# Substitutions in a minibinder against Alteromonas arginine decarboxylase

The target was arginine decarboxylase from Alteromonas.

Target sequence: MSKQHYHIEVFQDLILVTLRGRWDMSTNIQYLAALGDTLNARRCRAFDIIVDMRTWEVPDSVAFARMKAPIQLDRRNQRSEVWLEDETTNVEHIAAKFFNEQNFKLKRTKNTGAFLKTIDPIFDDEAKAHIIEWATRHDLDEQICR

Starting binder sequence: QLLALRDSVSDAEFEEIMAFFGDTFDEVISAELEARAEEEEGLTEEELIERIPEDFVETMIKNWPSLRKLLASQ

Modelled complex:
């Protein structure tokens, strides 16, 4: 539990992702493979992605950027993406690339209050209840050493 | 040391994997050596130098079927 660097959960059309801790390249490879498989399993079905990256220490190396450059995730049927960040999250470079490459608007939030306000108009009551339960379950109690 | 996992894939698959990772391989190994030397008690530097390349190759091989699908605009 406390050693898990990422988790991917699928609920209906929601893909719920947690990112935690400091990643090495092996973790990054494992994550991209898992996320890619998850997206490919959607086939033609629409989906939304929510990413909880509170406390995540984003890999920041030339090797990481070079490895990711040729990878393209199939997001053509993706309807939305919402990020739950905190003050330690430094993902501006990822966000900038996202805006240039996607046909939907990335919604970034820096705290739980903003997160709840952002998801409220996007999802129905059942989906919102699940998202709230999920984010609560993955709150700092599962944090990885910083 | 020997990369025993090399025999678990075809020569063609291994060449694809190394072509994809080749430019970054040394940089990744160096970074992982530094990181694991701080975290892994009980292993000597010599043991880490041998093990880290094997662990990385294992990760590449295990995940290559999935990663390959992401590289092509099919």
């Amino acid at each position: 539990m406390s050693k898990q660097h990422y988790h991917i959960e699928v609920f209906q059309d929601l893909i719920l992702v947690t990112l935690r801790g400091r990643w090495d390249m092996s973790t990054n490879i494992q994550y991209l493979a898992a996320l890619g498989d998850t997206l490919n399993a959607r086939r033609c079905r629409a989906f939304d992605i929510i990413v909880d990256m509170r406390t995540w220490e984003v890999p920041d190396s030339v090797a990481f950027a070079r490895m990711k450059a040729p990878i393209q995730l199939d997001r053509r049927n993706q309807r939305s993406e919402v990020w739950l960040e905190d003050e330690t999250t430094n993902v501006e470079h990822i966000a900038a690339k996202f805006f240039n490459e996607q046909n939907f608007k990335l919604k970034r939030t820096k705290n739980t209050g903003a997160f709840l306000k952002t998801i409220d108009p996007i999802f129905d009551d059942e989906a919102k209840a699940h998202i709230i339960e999920w984010a609560t379950r993955h709150d700092l109690d599962e944090q990885i050493c910083r | 040391q020997l990369l025993a996992l090399r025999d678990s894939v075809s020569d063609a698959e291994f060449e694809e994997i190394m072509a994809f990772f080749g430019d970054t391989f040394d940089e990744v190994i160096s970074a992982e050596l530094e990181a694991r030397a701080e975290e892994e008690e009980g292993l000597t530097e010599e043991e880490l130098i041998e093990r880290i390349p094997e662990d990385f190759v294992e990760t590449m091989i295990k995940n290559w079927p999935s990663l390959r699908k992401l590289l092509a605009s099919q």

All structures were modeled, and every effect on binding was predicted from them rather than measured.

## Step 1. Val28Met

Val28, in the binder's second helix, rested against target Met25. Its replacement by methionine was predicted to be neutral, and the starting design was kept. The longer side chain reached target Met67 as well as Met25, but its greater flexibility may have offset the added contact.

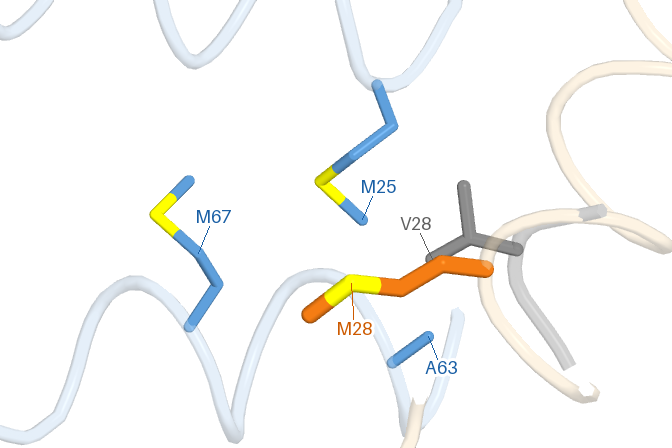
Val28Met near target Met25, Ala63 and Met67, with the old side chain gray, the new one orange and target residues blue. Throughout, dashed lines are the polar contacts of just the one model drawn; a bond that most other predictions lack is treated as absent in the text.

## Step 2. Asn63Leu/Leu67Tyr

In the binder's third helix, Asn63 touched target Ile29, Gln30 and Ala33, while Leu67 touched target Leu32 and Ala33. The double variant was a far poorer predicted binder and was discarded. It could not be placed reliably on the target. A bulky tyrosine or the loss of asparagine's polar amide may have spoiled the fit.

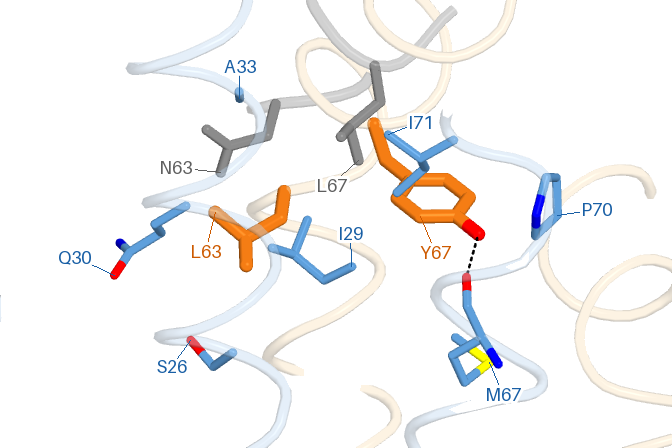
Asn63Leu/Leu67Tyr with target residues including Ile29, Gln30, Ala33 and Met67.

## Step 3. Phe20Tyr

Phe20, in the binder's second helix, lay against target Met67 and Pro70. Adding a hydroxyl left predicted binding about the same, so phenylalanine stayed. Tyrosine kept both contacts, reached target Ile71 and hydrogen-bonded to the Met67 backbone. These gains were perhaps canceled at binder Glu32, which lost its packing against target Asp24 and its bond to the Ser26 backbone.

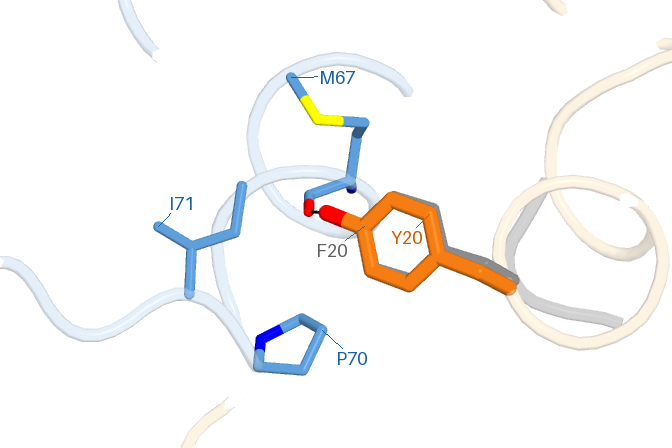
Phe20Tyr beside target Met67, Pro70 and Ile71.

## Step 4. Phe20Arg/Asp23Leu/Leu70Ser

Binder Phe20 covered target Met67 and Pro70, and Asp23 grazed target Arg66. In the third helix, Leu70 met target Gly36, Ile71 and Leu73 and shared a backbone hydrogen bond with Gln72. The combination was computed to be strongly unfavorable and was dropped. No dependable binding arrangement emerged, plausibly because two hydrophobic anchors had become polar at once.

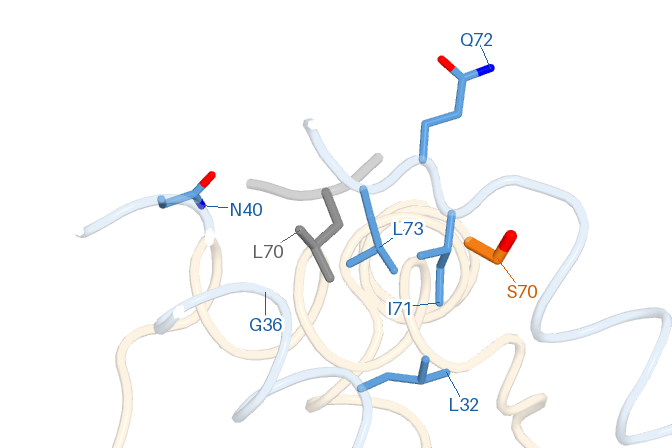
Leu70Ser, superimposed on the earlier design's pose, near target Gly36, Ile71, Gln72 and Leu73.

## Step 5. Leu70Ile

Binder Leu70, seated among target Gly36, Ile71 and Leu73, was exchanged for its isomer. The predicted effect was neutral, and leucine was retained. Isoleucine traded target Gly36 for Leu32 while preserving the other contacts, including the backbone bond, and binder Leu67 gained target Ile29. The site apparently accepted either branching pattern.

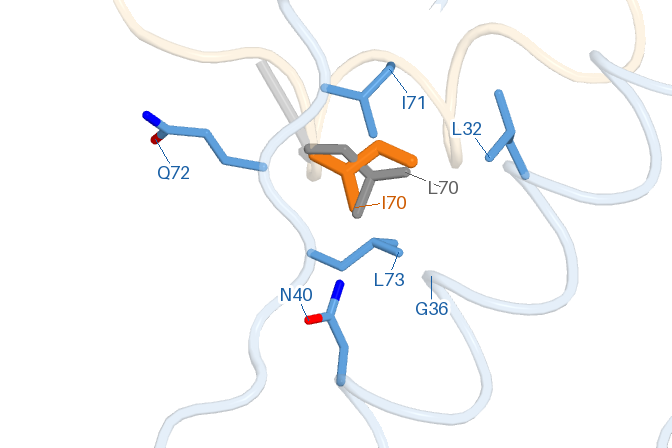
Leu70Ile among target Leu32, Gly36, Ile71 and Leu73.

## Step 6. Thr24Phe/Asp55Arg/Phe56Leu

Thr24, in the binder's second helix, touched target Arg66. In the third helix, Asp55 had no lasting partner and Phe56 contacted target Met25 and Ile29. This variant was predicted to bind better and became the best design so far.

Phe24 spanned target Arg66 and Met67, Arg55 brushed target Ser26, and Leu56 kept only Met25. Binder Thr59 and Leu67 also gained target Gln30 and Met67, respectively. Broader nonpolar coverage and a positive charge in the vicinity of target Asp24 may have helped, although no single substitution could be credited.

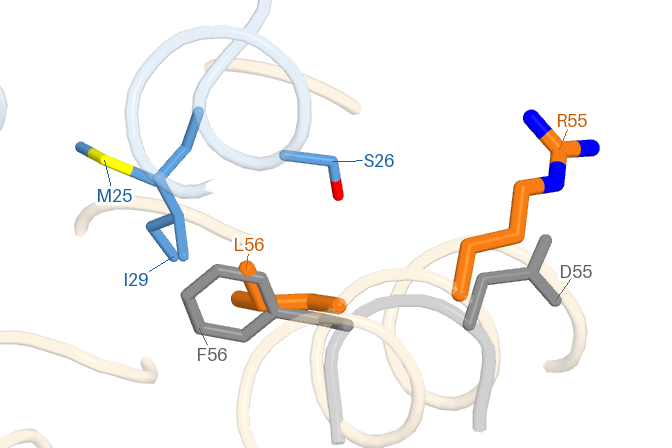
Asp55Arg/Phe56Leu beside target Met25, Ser26 and Ile29.

## Step 7. Pro53Arg

Pro53, early in the binder's third helix, made no persistent contact with the target. Arginine there was predicted to be beneficial and was carried forward. It had no regular partner either, but binder Arg55 gained a backbone hydrogen bond to target Ser26. Removing proline's rigid ring may have let the helix settle differently.

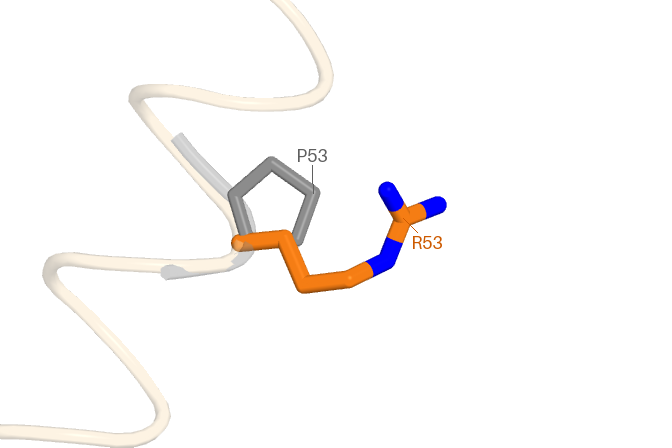
Pro53Arg, with no target residue near enough to be shown.

## Step 8. Leu56Ile

Binder Leu56 leaned on target Met25. With isoleucine, the design was predicted to bind about equally well, and the substitution was not adopted. The Met25 contact survived, suggesting that either aliphatic shape sufficed, although binder Arg55 lost a hydrogen bond to target Thr27.

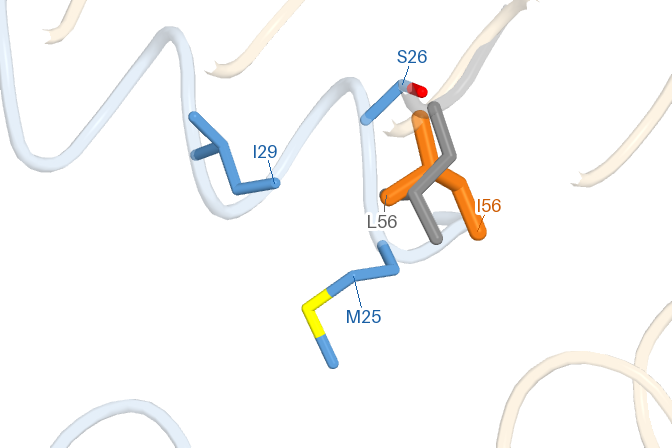
Leu56Ile near target Met25, Ser26 and Ile29.

## Step 9. Leu67Asp

In the best design so far, binder Leu67 contacted target Ile29 and Met67. Aspartate was predicted to be highly deleterious and was rejected. It held no stable contact, as might be expected of a short, charged group facing nonpolar surface. Although binder Trp64 reached target Pro70, binder Ser66 lost target Ala33 and Asp37, and binder Asp23 lost a salt bridge to target Arg66.

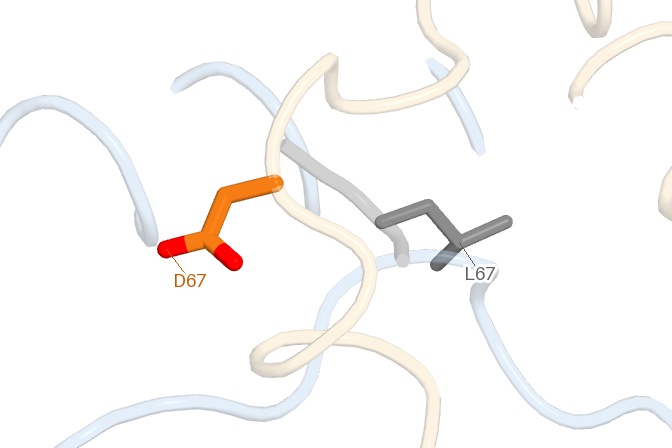
Leu67Asp, with the old binder overlaid on the new pose and no target residue close enough to draw.

## Step 10. Arg36Ile/Glu39Asp/Met60Ile

Binder Arg36 and Glu39, in the second helix, formed salt bridges with target Asp24 and Arg22, respectively. Met60, in the third, touched target Ile29. The predicted effect was strongly negative, and the variant was set aside.

Both bridges disappeared, and Ile60 only skimmed target Met67. The binder shifted, pulling its Phe20 off target Met67 and Pro70 and bringing its Val28 onto target Ala63 and Arg66. Losing charge pairs and nonpolar packing together probably loosened its alignment.

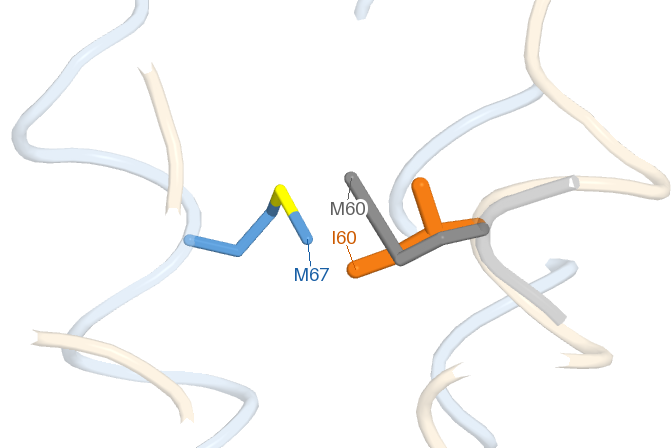
Met60Ile near target Met67, with the old binder overlaid on the new pose.

## Step 11. Phe24Ser/Thr59Leu/Leu70Val

Binder Phe24 covered target Arg66 and Met67. Thr59, in the third helix, hydrogen-bonded to target Ser26 and touched Ile29 and Gln30, while binder Leu70 met target Gly36, Ile71 and Leu73. The variant was predicted to bind much worse and was not kept.

Ser24 hydrogen-bonded to target Arg66 but lost Met67. Leu59 lost the hydrogen bond and target Ile29, and Val70 retained only target Leu73. Thinner packing at all three sites was a likely cause.

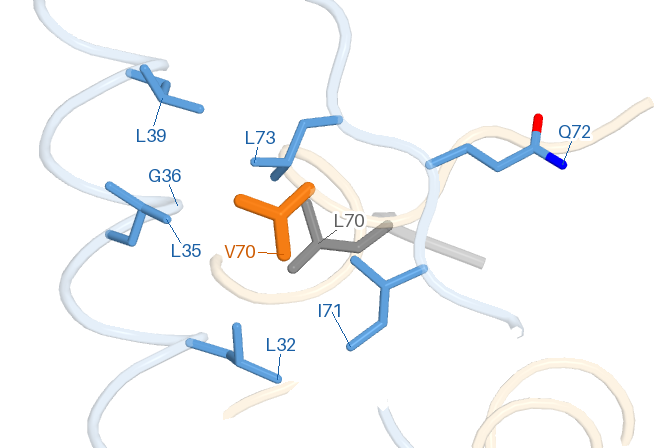
Leu70Val with target residues including Gly36, Ile71, Gln72 and Leu73.

## Step 12. Gly22Arg/Glu41Pro

Neither Gly22, in the binder's second helix, nor Glu41, in the following loop, consistently touched the target. The pair was computed to be favorable and entered the best design so far.

The new residues also stayed off the interface. Binder Asp23 exchanged its salt bridge with target Arg66 for a backbone hydrogen bond, binder Glu27 gained target Ala63, and binder Glu39 lost its bridge to target Arg22. These contacts did not clearly explain the result, though replacing a helical glycine and adding a loop proline might have stiffened the binder.

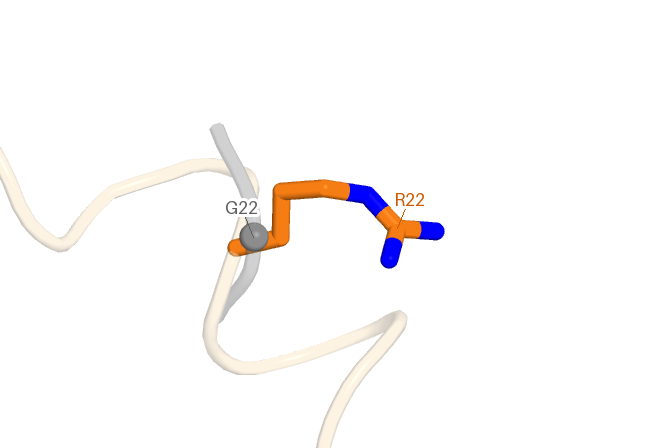
Gly22Arg, with no target residue within drawing range.

## Step 13. Phe20His/Arg55Tyr/Lys69His

Binder Phe20 lay on target Met67 and Pro70. Arg55 formed a salt bridge with target Asp24 and hydrogen bonds with Ser26 and Thr27, while Lys69, in the binder's third helix, grazed target Asn40. The result was a much poorer predicted binder, which was discarded.

His69 hydrogen-bonded to target Asp37, but His20 lacked a lasting contact and Tyr55 scarcely reached target Asp24 and Met25. One new bond apparently could not replace both a nonpolar anchor and a polar network.

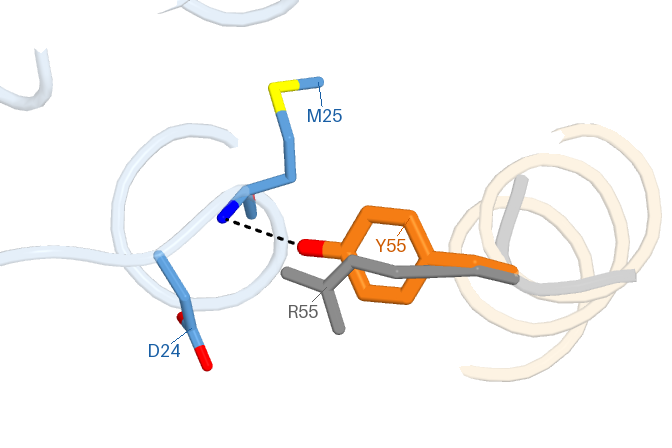
Arg55Tyr near target Asp24 and Met25, with the old binder overlaid on the new pose.

## Step 14. Ala37Glu

Ala37, in the binder's second helix, had no regular target partner. Glutamate was predicted to be neutral, and alanine remained. The new side chain likewise stayed clear of the target, presumably leaving its charge in solvent.

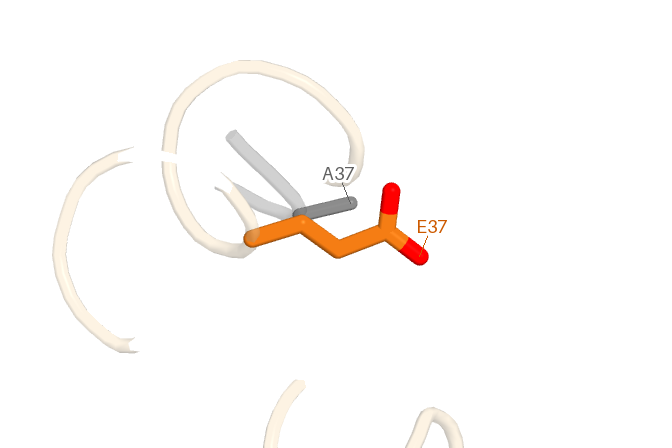
Ala37Glu, with no target residue near enough to appear.

## Step 15. Glu32Arg

Glu32, in the binder's second helix, sat against the like-charged target Asp24 and hydrogen-bonded to the backbone of target Met25. Reversing its charge was computed to be highly unfavorable, so glutamate stayed. The variant had no trustworthy placement on the target. Arginine's side chain could not accept a backbone hydrogen bond, and it may have crowded binder Arg36 and Arg55 near Asp24.

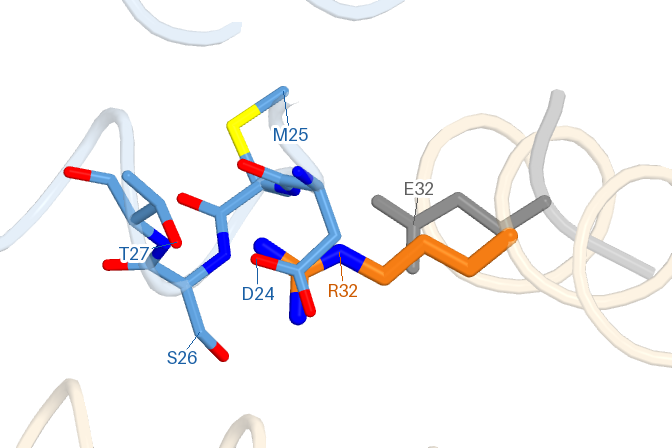
Glu32Arg, superimposed on the earlier design's pose, beside target Asp24, Met25, Ser26 and Thr27.

## Step 16. Leu56Ile/Ser66Phe/Lys69Asn

Along the binder's third helix, Leu56 touched target Met25, Ser66 touched target Ala33 and hydrogen-bonded to Asp37, and Lys69 brushed target Asn40. Together the substitutions were predicted to be strongly deleterious, and none was retained.

Ile56 merely grazed target Ser26, Phe66 lay against target Asp37 without a hydrogen bond, and Asn69 had no stable partner. Since Leu56Ile alone had been neutral in step 8, suspicion fell on the other two, particularly the nonpolar ring beside a carboxylate.

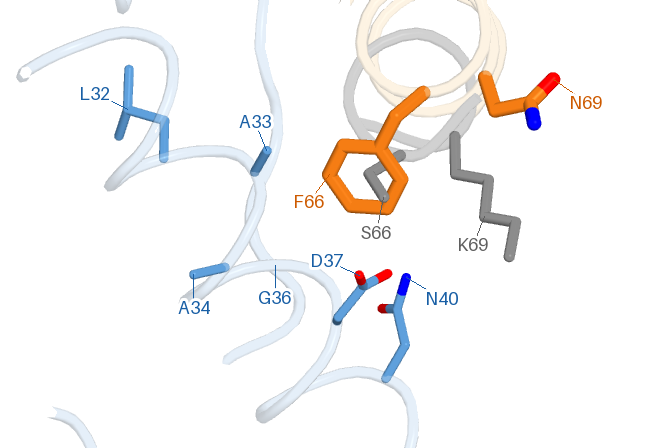
Ser66Phe/Lys69Asn with target residues including Ala33, Asp37 and Asn40.

## Step 17. Asp23Ser

Binder Asp23 made a backbone hydrogen bond to target Arg66. The predicted effect of serine was positive, and this variant became the best design so far. The bond persisted, and binder Phe24 gained target Ile29, although binder Arg55 lost its hydrogen bonds to target Ser26 and Thr27. A smaller, uncharged neighbor may have allowed Phe24 to seat more fully.

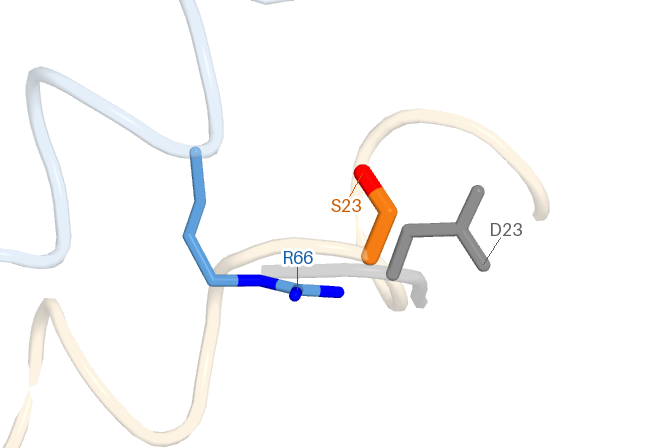
Asp23Ser beside target Arg66.

## Step 18. Glu32Arg

In the design carrying Ser23, binder Glu32 still adjoined target Asp24 and bonded to the Met25 backbone. The arginine variant was again predicted to bind far worse and was rejected. As in step 15, its position on the target was uncertain, suggesting that glutamate's backbone bond and fit outweighed the nearby repulsion.

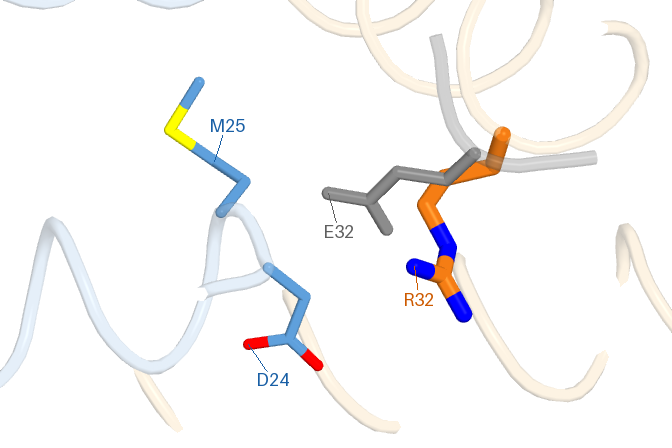
Glu32Arg, superimposed on the earlier design's pose, near target Asp24 and Met25.

## Step 19. Phe24Thr/Arg36His/Arg55Asp

Binder Phe24 contacted target Met25, Ile29, Arg66 and Met67, while binder Arg36 and Arg55 both formed salt bridges with target Asp24. The combination was computed to be unfavorable and was not adopted.

Thr24 kept only target Arg66, and His36 had no persistent contact. Asp55 hydrogen-bonded to target Ser26 but brought a like charge close to Asp24. Reduced packing and lost charge pairing probably both contributed.

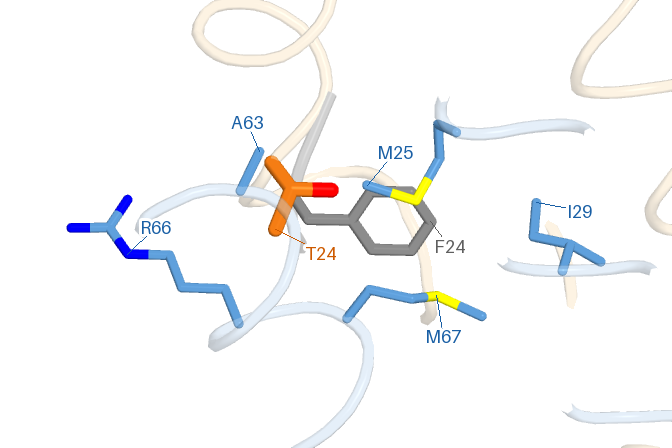
Phe24Thr among target Met25, Ile29, Ala63, Arg66 and Met67.

## The final design and what the predictions favored

The best design overall came from step 17 and carried Gly22Arg/Asp23Ser/Thr24Phe/Glu41Pro/Pro53Arg/Asp55Arg/Phe56Leu. It was a far better predicted binder than the starting design, with a confidently modeled interface.

Final binder sequence: QLLALRDSVSDAEFEEIMAFFRSFFDEVISAELEARAEEEPGLTEEELIERIRERLVETMIKNWPSLRKLLASQ

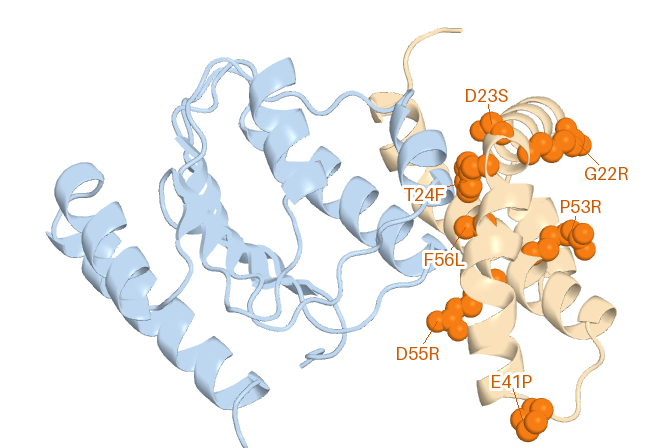
The final complex, with the target pale blue, the binder pale orange and side chains that differ from the start shown as orange spheres.

The predictions favored a hydrophobic face built from two binder helices. Aromatic rings at binder positions 20 and 24 and aliphatic side chains at 28, 56, 60 and 67 covered target Met25, Ile29, Met67 and Pro70. Leucine or isoleucine at binder position 70 extended this face to target Ile71 and Leu73.

Polar contacts bordered it. The favored arrangement paired binder Arg36 and Arg55 with target Asp24, binder Glu27 with target Arg66, and binder Glu32 with the backbone of target Met25. Small hydroxyl side chains at binder positions 59 and 66 suited target Ser26 and Asp37, and serine was preferred to aspartate at binder position 23. Away from the interface, Pro53Arg and Gly22Arg/Glu41Pro were also predicted to help, perhaps through the binder's own conformation.

The predictions argued most directly against aspartate at binder position 67 and arginine at 32, despite the latter's acidic neighbor on the target. With less certainty, because these came only in combinations, they disfavored polar or smaller replacements for binder Phe20, Phe24 and Leu70, bulky rings at 66 or 67, and removal of the arginines facing target Asp24.